# Tuning a minibinder against an S24 family peptidase

The target is an S24 family peptidase from Xanthocytophaga.

Target sequence: MKVVDYFEAAEELFPTALPLYETYVPMGFPSPAENYTAASLDIATYLIRRKATTYYIKVEGDSMYPVIHSGALLVVDRSLYPRAGDIVVALINRELMVKRIRYSEEQIYLVAENEAYPTVAITHYTDFEVQGVVTFAINQFRKFD

Starting binder: PPEPFRLPFDEAGLSPEQKERLRLVQNRFKIEAYFLVHERGPEGAAEAIARLRREYRAQYEEIRQ

Predicted complex (target, then binder):
Amino acid sequence: MKVVDYFEAAEELFPTALPLYETYVPMGFPSPAENYTAASLDIATYLIRRKATTYYIKVEGDSMYPVIHSGALLVVDRSLYPRAGDIVVALINRELMVKRIRYSEEQIYLVAENEAYPTVAITHYTDFEVQGVVTFAINQFRKFD
Amino acid sequence: PPEPFRLPFDEAGLSPEQKERLRLVQNRFKIEAYFLVHERGPEGAAEAIARLRREYRAQYEEIRQ
């Protein structure tokens, strides 16, 4: 899966809080509507924990299908160190890619979610660097007309 | 971003062979550093990575001679 665009988080954010409806409240326990906490959510604030280290990328290809769809918007945090199972943006032999990272027996592996794509073993002959950890993927299912 | 798992690179005056040796040293350092973070977490690995960086820097300086 290849990166086709990237965007920094906006210098100034304008919060747009929208209702977040939680379904945790147990059934059969009525309370006045004002006693239910109707949380609100601004999506930019929710996605961006650290503005200085967060950026967005647009991606293409099907190597991370079905987890990440072609055309998805990814939220990436450069301040995070990659842990096993993380999806990372990595520079591999001068090419920027999105892969899942795995550690097994002293070998680092970069794994595509699509089984049609080969797993890449990282050796000391491989130039690689993790550029950030993907914290969110926004798949678009319905296209805008 | 986190301090990159990167040794200082000054390639001025280096032969192609020296540059390739430095690239391999850098790549070994990176692999070991990522494993340390994997095993110990970012905070738990910080001192070990700093020590590892010093050891690999010594190899880097040897190659430059």
């Amino acid at each position: 899966m290849k990166v086709v665009d990237y965007f920094e988080a906006a210098e100034e954010l304008f919060p747009t809080a929208l209702p977040l409806y939680e379904t945790y409240v147990p059934m059969g326990f009525p309370s006045p509507a004002e006693n239910y906490t109707a949380a609100s959510l601004d999506i930019a604030t929710y996605l961006i924990r650290r503005k200085a280290t967060t950026y967005y990328i647009k991606v293409e290809g099907d190597s991370m299908y079905p987890v990440i769809h072609s055309g998805a918007l990814l939220v990436v945090d450069r301040s995070l160190y990659p842990r096993a199972g993380d999806i990372v943006v990595a520079l591999i032999n001068r090419e920027l890619m999105v892969k899942r990272i795995r550690y097994s027996e002293e070998q680092i592996y970069l794994v595509a979610e699509n089984e049609a794509y080969p797993t890449v073993a990282i050796t000391h002959y491989t130039d690689f660097e993790v550029q950030g950890v993907v914290t969110f993927a926004i798949n678009q299912f319905r296209k805008f007309d | 971003p986190p301090e990159p798992f990167r040794l200082p690179f000054d390639e001025a005056g280096l032969s192609p062979e020296q540059k390739e040796r430095l690239r391999l040293v850098q790549n070994r350092f990176k692999i070991e550093a990522y494993f340390l973070v994997h095993e110990r977490g970012p905070e738990g690995a910080a001192e070990a990575i700093a020590r590892l960086r010093r050891e690999y820097r010594a190899q880097y300086e040897e190659i430059r001679q």

All structures and binding effects described here are computed estimates that only experiments could confirm.

## The His124–Asp127 loop and its neighbours

Adding R23V+R28Y to the starting binder, our first template, should make binding much weaker. In the template, binder Arg23 forms a salt bridge with target Asp127 and a hydrogen bond to the Tyr125 backbone, while binder Arg28 rests against His124. The mutant has no reliable docked model. Valine can make neither polar interaction, a plausible cause, though the new tyrosine may share the blame.

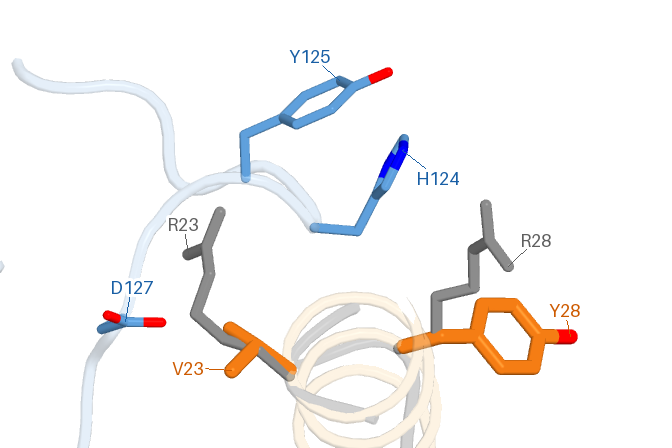
R23V+R28Y overlaid on the template's pose near target His124, Tyr125 and Asp127, with old side chains gray, new ones orange and target residues blue. Throughout, dashed lines are the polar contacts of just the one model drawn; the text goes by what most predictions agree on, which may be fewer bonds.

Following N27G+Y34R, predicted binding is sharply reduced, and the binder finds no convincing position. Its Asn27 normally hydrogen-bonds to target Asp127 and the backbone of His124 and Thr126. Its Tyr34 lies against Pro82, Ile108, Phe128 and Val130 and bonds to the Val130 backbone. Glycine removes a polar anchor and arginine brings charge to a hydrophobic patch, so either could be costly.

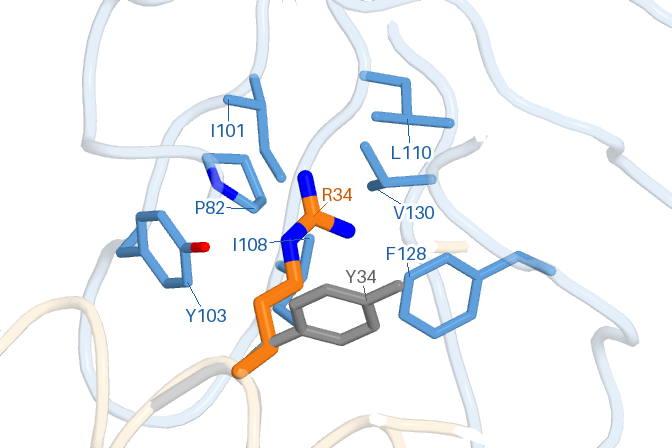
Y34R overlaid on the template's pose, with target Pro82, Ile108, Phe128 and Val130.

After P2T+R28L, the binder is expected to hold the target far more loosely than the template does. Binder Pro2 had touched target Ser79 and Tyr81, and Arg28 had touched His124. Proline's rigidity may help position the binder's N-terminal loop, but with no dependable model of this complex I cannot separate the two mutations.

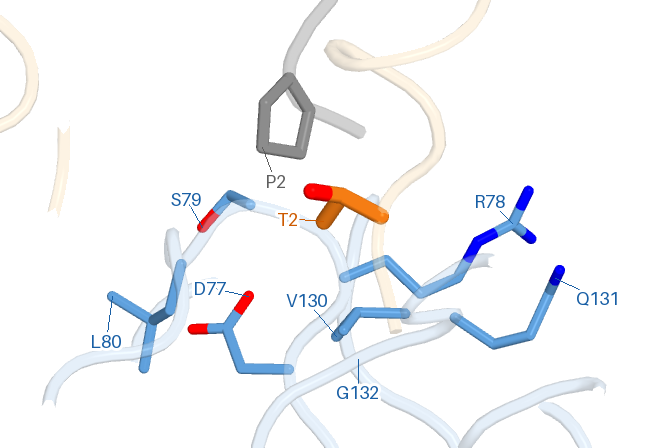
P2T overlaid on the template's pose, near target Arg78, Ser79 and Gln131.

Adding F5Y+H38F should leave binding about the same. Binder Tyr5 meets target Tyr81 as the phenylalanine did. Binder Phe38 keeps the histidine's contacts with Ala84 and Tyr103 and also reaches Pro82, Arg83, Ile101 and Ile108. Meanwhile, binder Val37 leaves Tyr81 and Arg23 loses its backbone hydrogen bond, perhaps offsetting the extra packing. The template stays.

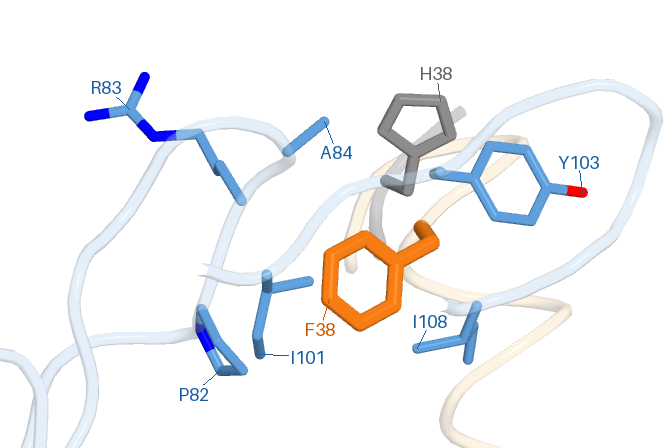
H38F among target Pro82, Arg83, Ala84, Ile101, Tyr103 and Ile108.

With E3D+R23W, modelled binding falls steeply and no trustworthy complex emerges. Binder Glu3 only grazes target Tyr81, so I suspect the other mutation more: tryptophan is bulky and cannot replace the charge that Arg23 offers target Asp127.

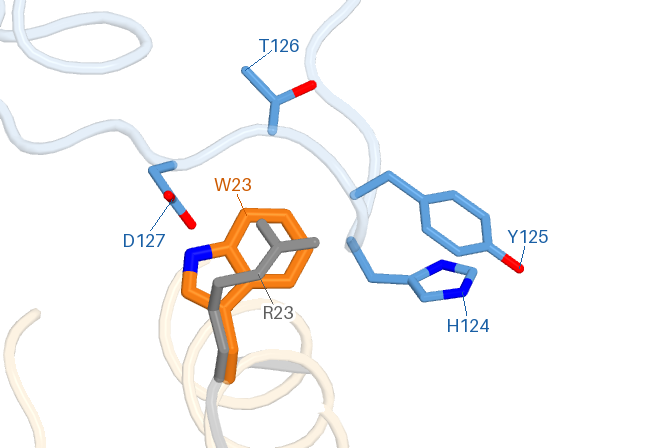
R23W overlaid on the template's pose, beside target residues His124 to Asp127.

## The surface around Tyr103, Val130 and Tyr81

After F35L+H38N, the binder is predicted to grip much more tightly than the template. Binder Leu35 keeps the phenylalanine's contacts with target Tyr103, Glu106 and Ile108, giving up Gln107. Binder Asn38 still touches Tyr103 and now hydrogen-bonds to the Ala84 backbone, where histidine merely packed. A small amide seems well suited to that backbone, although leucine's fit may matter too. This design becomes the template.

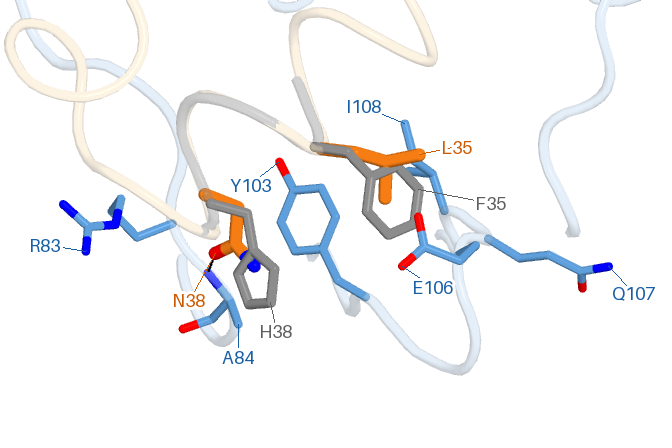
F35L+H38N with target Ala84, Tyr103, Glu106 and Ile108.

Adding P4Y+V25L should make binding tighter. Binder Tyr4 lies against target Tyr81, as the proline did, but offers an aromatic ring. Binder Pro1 now reaches Ser79 and Tyr81, and Pro2 reaches Glu129, suggesting a better-seated N-terminal loop. Neither valine nor leucine at binder position 25 steadily touches the target, so any contribution there is probably indirect. Both mutations are carried forward.

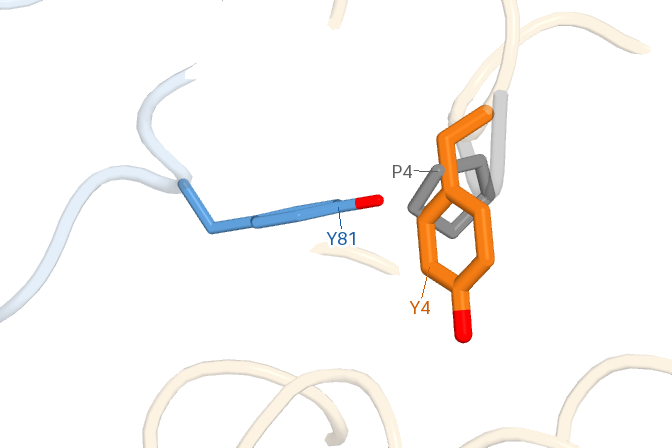
P4Y beside target Tyr81.

Following R23I+Y34L, predicted binding is greatly reduced, with no well-defined complex. Isoleucine cannot keep the salt bridge to target Asp127. Leucine is hydrophobic enough for the patch around target Phe128, but it is shorter than tyrosine and has no hydroxyl to offer the Val130 backbone.

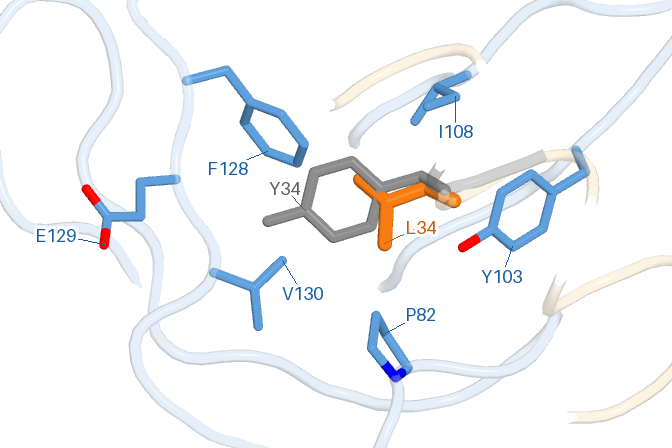
Y34L with target Pro82, Ile108, Phe128 and Val130.

After Y34F+N38D, the binder should hold on far more loosely, although its contacts change little. Binder Phe34 keeps the tyrosine's packing but loses the hydrogen bond to target Val130, and binder Pro2 slips off Glu129. Binder Asp38 retains the Ala84 backbone bond and the Tyr103 contact. The missing hydroxyl, the cost of partly burying a new negative charge, or both could account for the drop.

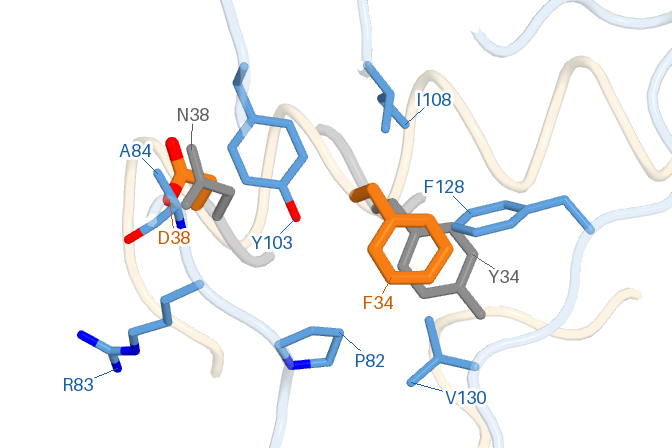
Y34F+N38D with target Ala84, Tyr103, Phe128 and Val130.

Adding P2E+V37P should weaken binding severely, and the model cannot place the binder with confidence. Binder Pro2 had rested on target Glu129, which a glutamate would tend to repel. Binder Val37 packs against Tyr81 from within the first helix, where proline is likely to disrupt the backbone hydrogen bonding.

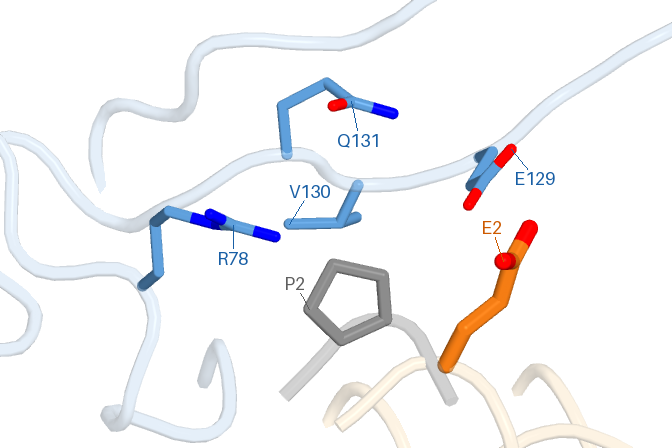
P2E near target Arg78, Glu129, Val130 and Gln131.

Following Y34I+V37M, computed binding is much reduced. Binder Ile34 still touches target Ile108 and Phe128 and picks up Tyr103, but loses Pro82 and Val130, hydrogen bond included. Binder Met37 keeps the Tyr81 contact, while Pro1 and Pro2 come away from the target. A short, branched side chain appears unable to span the site that tyrosine fills, though the methionine is not cleared.

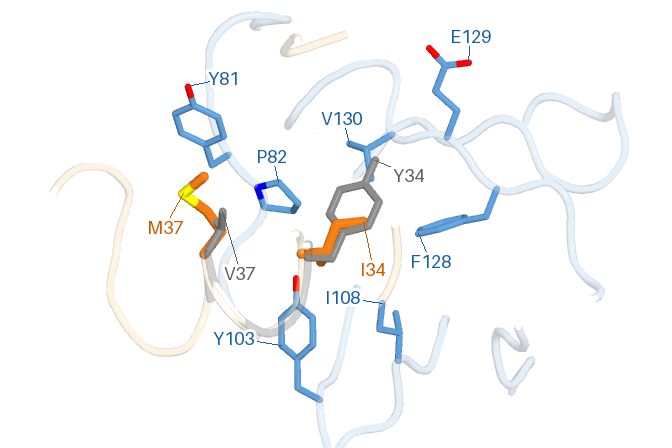
Y34I+V37M with target Tyr81, Pro82, Tyr103, Ile108, Phe128 and Val130.

After L35E+P42G, the predicted hold is far looser than the template's, and no credible docking remains. Glutamate replaces a leucine lying against target Tyr103 and Glu106, putting like charges close together. Glycine removes the ring with which binder Pro42 meets Tyr81, and may also loosen the binder's second helix.

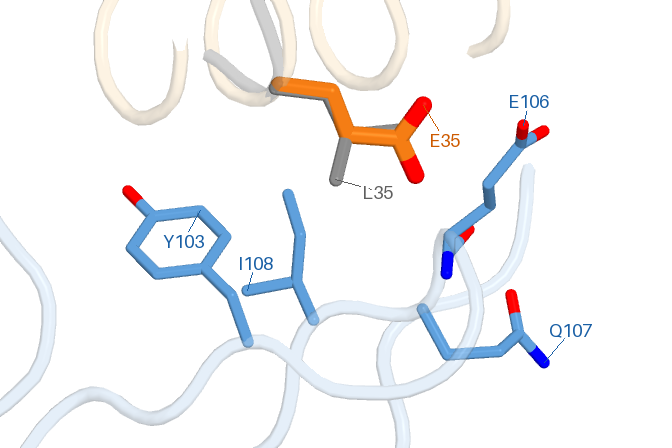
L35E overlaid on the template's pose, with target Tyr103, Glu106, Gln107 and Ile108.

## The N-terminal loop and the flanks of the first helix

Adding F5Y+R28K should strengthen binding. Binder Tyr5 packs against target Tyr81 and Pro82 just as phenylalanine does in the template, and Lys28 only brushes His124, where arginine made firmer contact. These contacts do not explain the gain. F5Y was also part of an earlier neutral design, but with a different partner and template, so that does not establish R28K as the cause. This design is the new template.

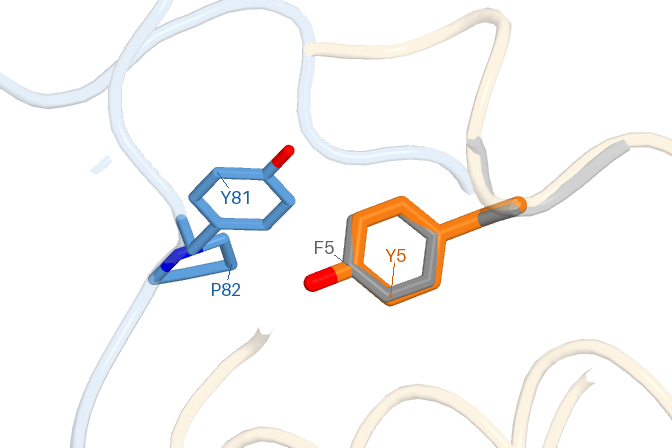
F5Y against target Tyr81 and Pro82.

Following Y5H+L24K, predicted binding drops a long way. Binder His5 hydrogen-bonds to target Glu129 but abandons Tyr81 and Pro82, and Lys24 keeps the leucine's Tyr125 contact while losing His124. Binder Pro1 also leaves Tyr81, and Pro2 leaves Glu129 and Gln131. The new hydrogen bond seems a poor exchange for all that packing.

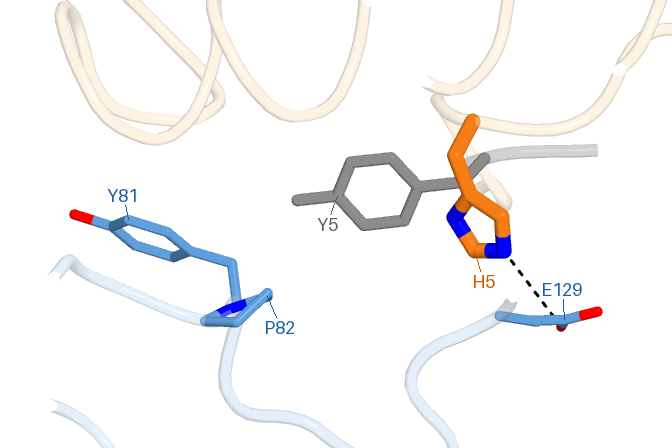
Y5H with target Tyr81, Pro82 and Glu129.

After Y4H+N38V, the binder is expected to hold much less tightly. Binder His4 still touches target Tyr81 and Val38 still touches Tyr103, but valine's side chain cannot hydrogen-bond to the Ala84 backbone. The binder's loop shifts as well, with Pro2 losing Glu129 and Gln131 and Tyr5 losing Pro82. Either site could be responsible.

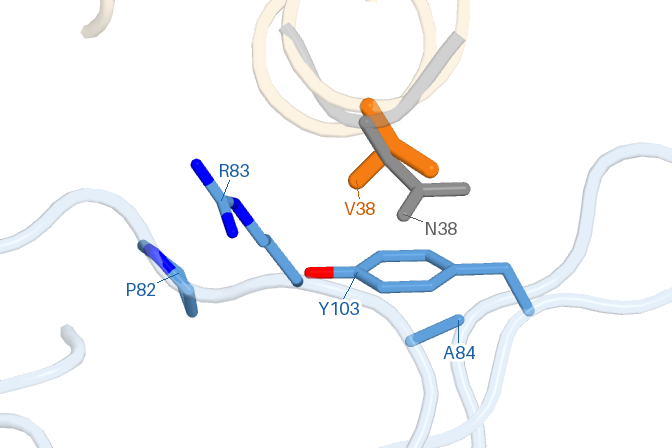
N38V with target Pro82, Arg83, Ala84 and Tyr103.

Adding R6L+R23H should make binding weaker. Binder Arg6 had formed a salt bridge with target Glu129, whereas leucine makes no lasting contact. Binder His23 trades the salt bridge to Asp127 for a hydrogen bond, and Pro1 and Pro2 lose contacts. The decline is milder than in the designs with valine, tryptophan or isoleucine at 23, perhaps because histidine still engages the aspartate, though the partner mutations differ.

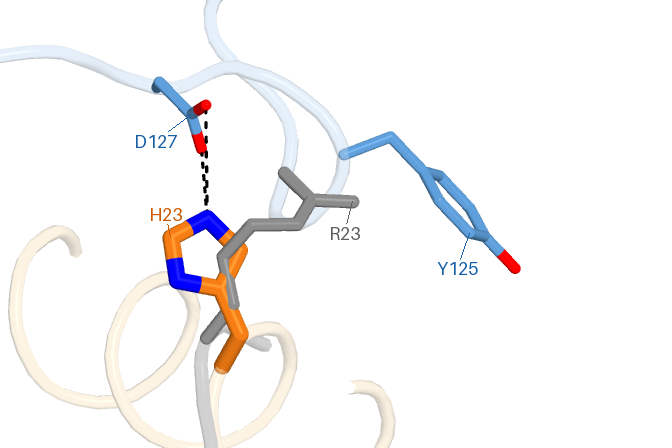
R23H beside target Tyr125 and Asp127.

Following Y4N+L35M, modelled binding is reduced. Binder Asn4 no longer holds target Tyr81, and Pro1 loses Ser79 while Pro2 loses Glu129 and Gln131. Binder Met35 keeps Tyr103 and Glu106 but misses Ile108. Both mutations give up nonpolar contact, which probably underlies the loss.

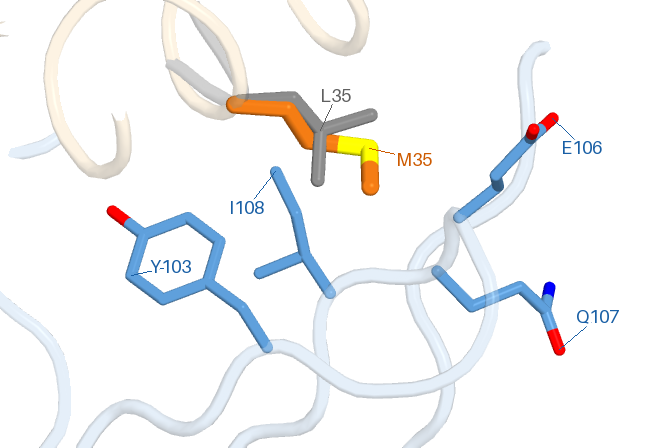
L35M with target Tyr103, Glu106, Gln107 and Ile108.

After P1K+P42A, the binder should hold far more loosely than the template, and its placement becomes uncertain. Both binder prolines had packed on target Tyr81, with Pro1 also touching Ser79. Losing their rings may undo that packing, and lysine adds positive charge near target Arg78 and Arg83.

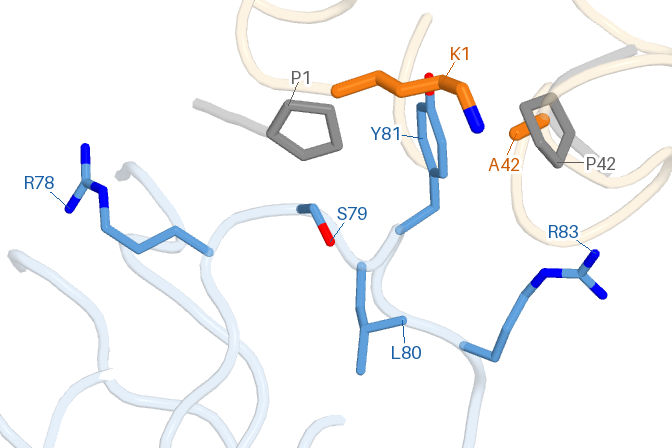
P1K+P42A overlaid on the template's pose, with target Arg78, Ser79, Tyr81 and Arg83.

Adding L24E+K30E should make binding much weaker, and again there is no reliable complex. Binder Leu24 had packed against target His124 and Tyr125, while Lys30 hydrogen-bonded to the Phe128 backbone and paired with Glu129. Glutamates would forfeit these interactions and probably be repelled by a stretch that already carries Asp127 and Glu129.

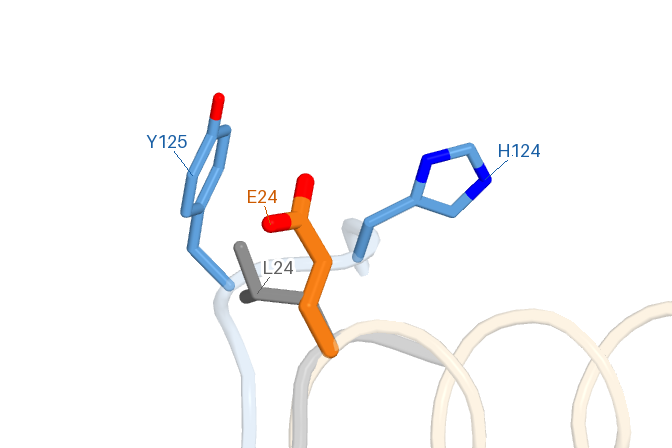
L24E overlaid on the template's pose, beside target His124 and Tyr125.

## The interface as a whole

The best design carries P4Y+F5Y+V25L+R28K+F35L+H38N. It is predicted to bind far better than the starting binder, with a confidently modelled interface.

Best binder: PPEYYRLPFDEAGLSPEQKERLRLLQNKFKIEAYLLVNERGPEGAAEAIARLRREYRAQYEEIRQ

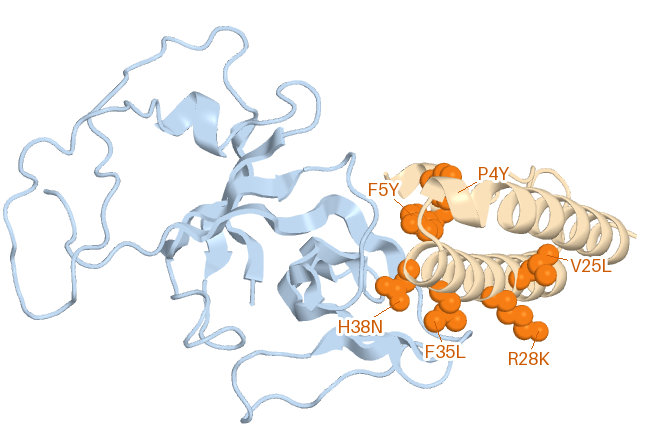
The whole final complex, with the target pale blue, the binder pale orange and the side chains that differ from the start as orange spheres.

Because the mutations came in pairs, the preference at any one position is an inference. The predictions favor tyrosine at binder position 34, where it both covers the hydrophobic patch of target Pro82, Ile108, Phe128 and Val130 and bonds to the backbone. Every design replacing it, even with phenylalanine, fares much worse. Nearby, they favor leucine at 35 against target Tyr103 and Ile108, and a small, neutral hydrogen-bonding residue, Asn38, at the Ala84 backbone.

Along the target's His124–Glu129 stretch, the models favor positive and polar partners: binder Arg23 for Asp127, Arg6 and Lys30 for Glu129, and Asn27 for the backbone. Binder Leu24 and the untested Ile31 add nonpolar packing around His124. Target Tyr81 is best served by rings and other nonpolar side chains, here binder Pro1, Tyr4, Tyr5, Val37 and Pro42, while Pro2 rests on Glu129 and Gln131.

The predictions argue against new acidic residues facing the target, hydrophobic replacements for the binder's salt-bridging arginines, proline within its first helix, and the loss of ring side chains around target Tyr81.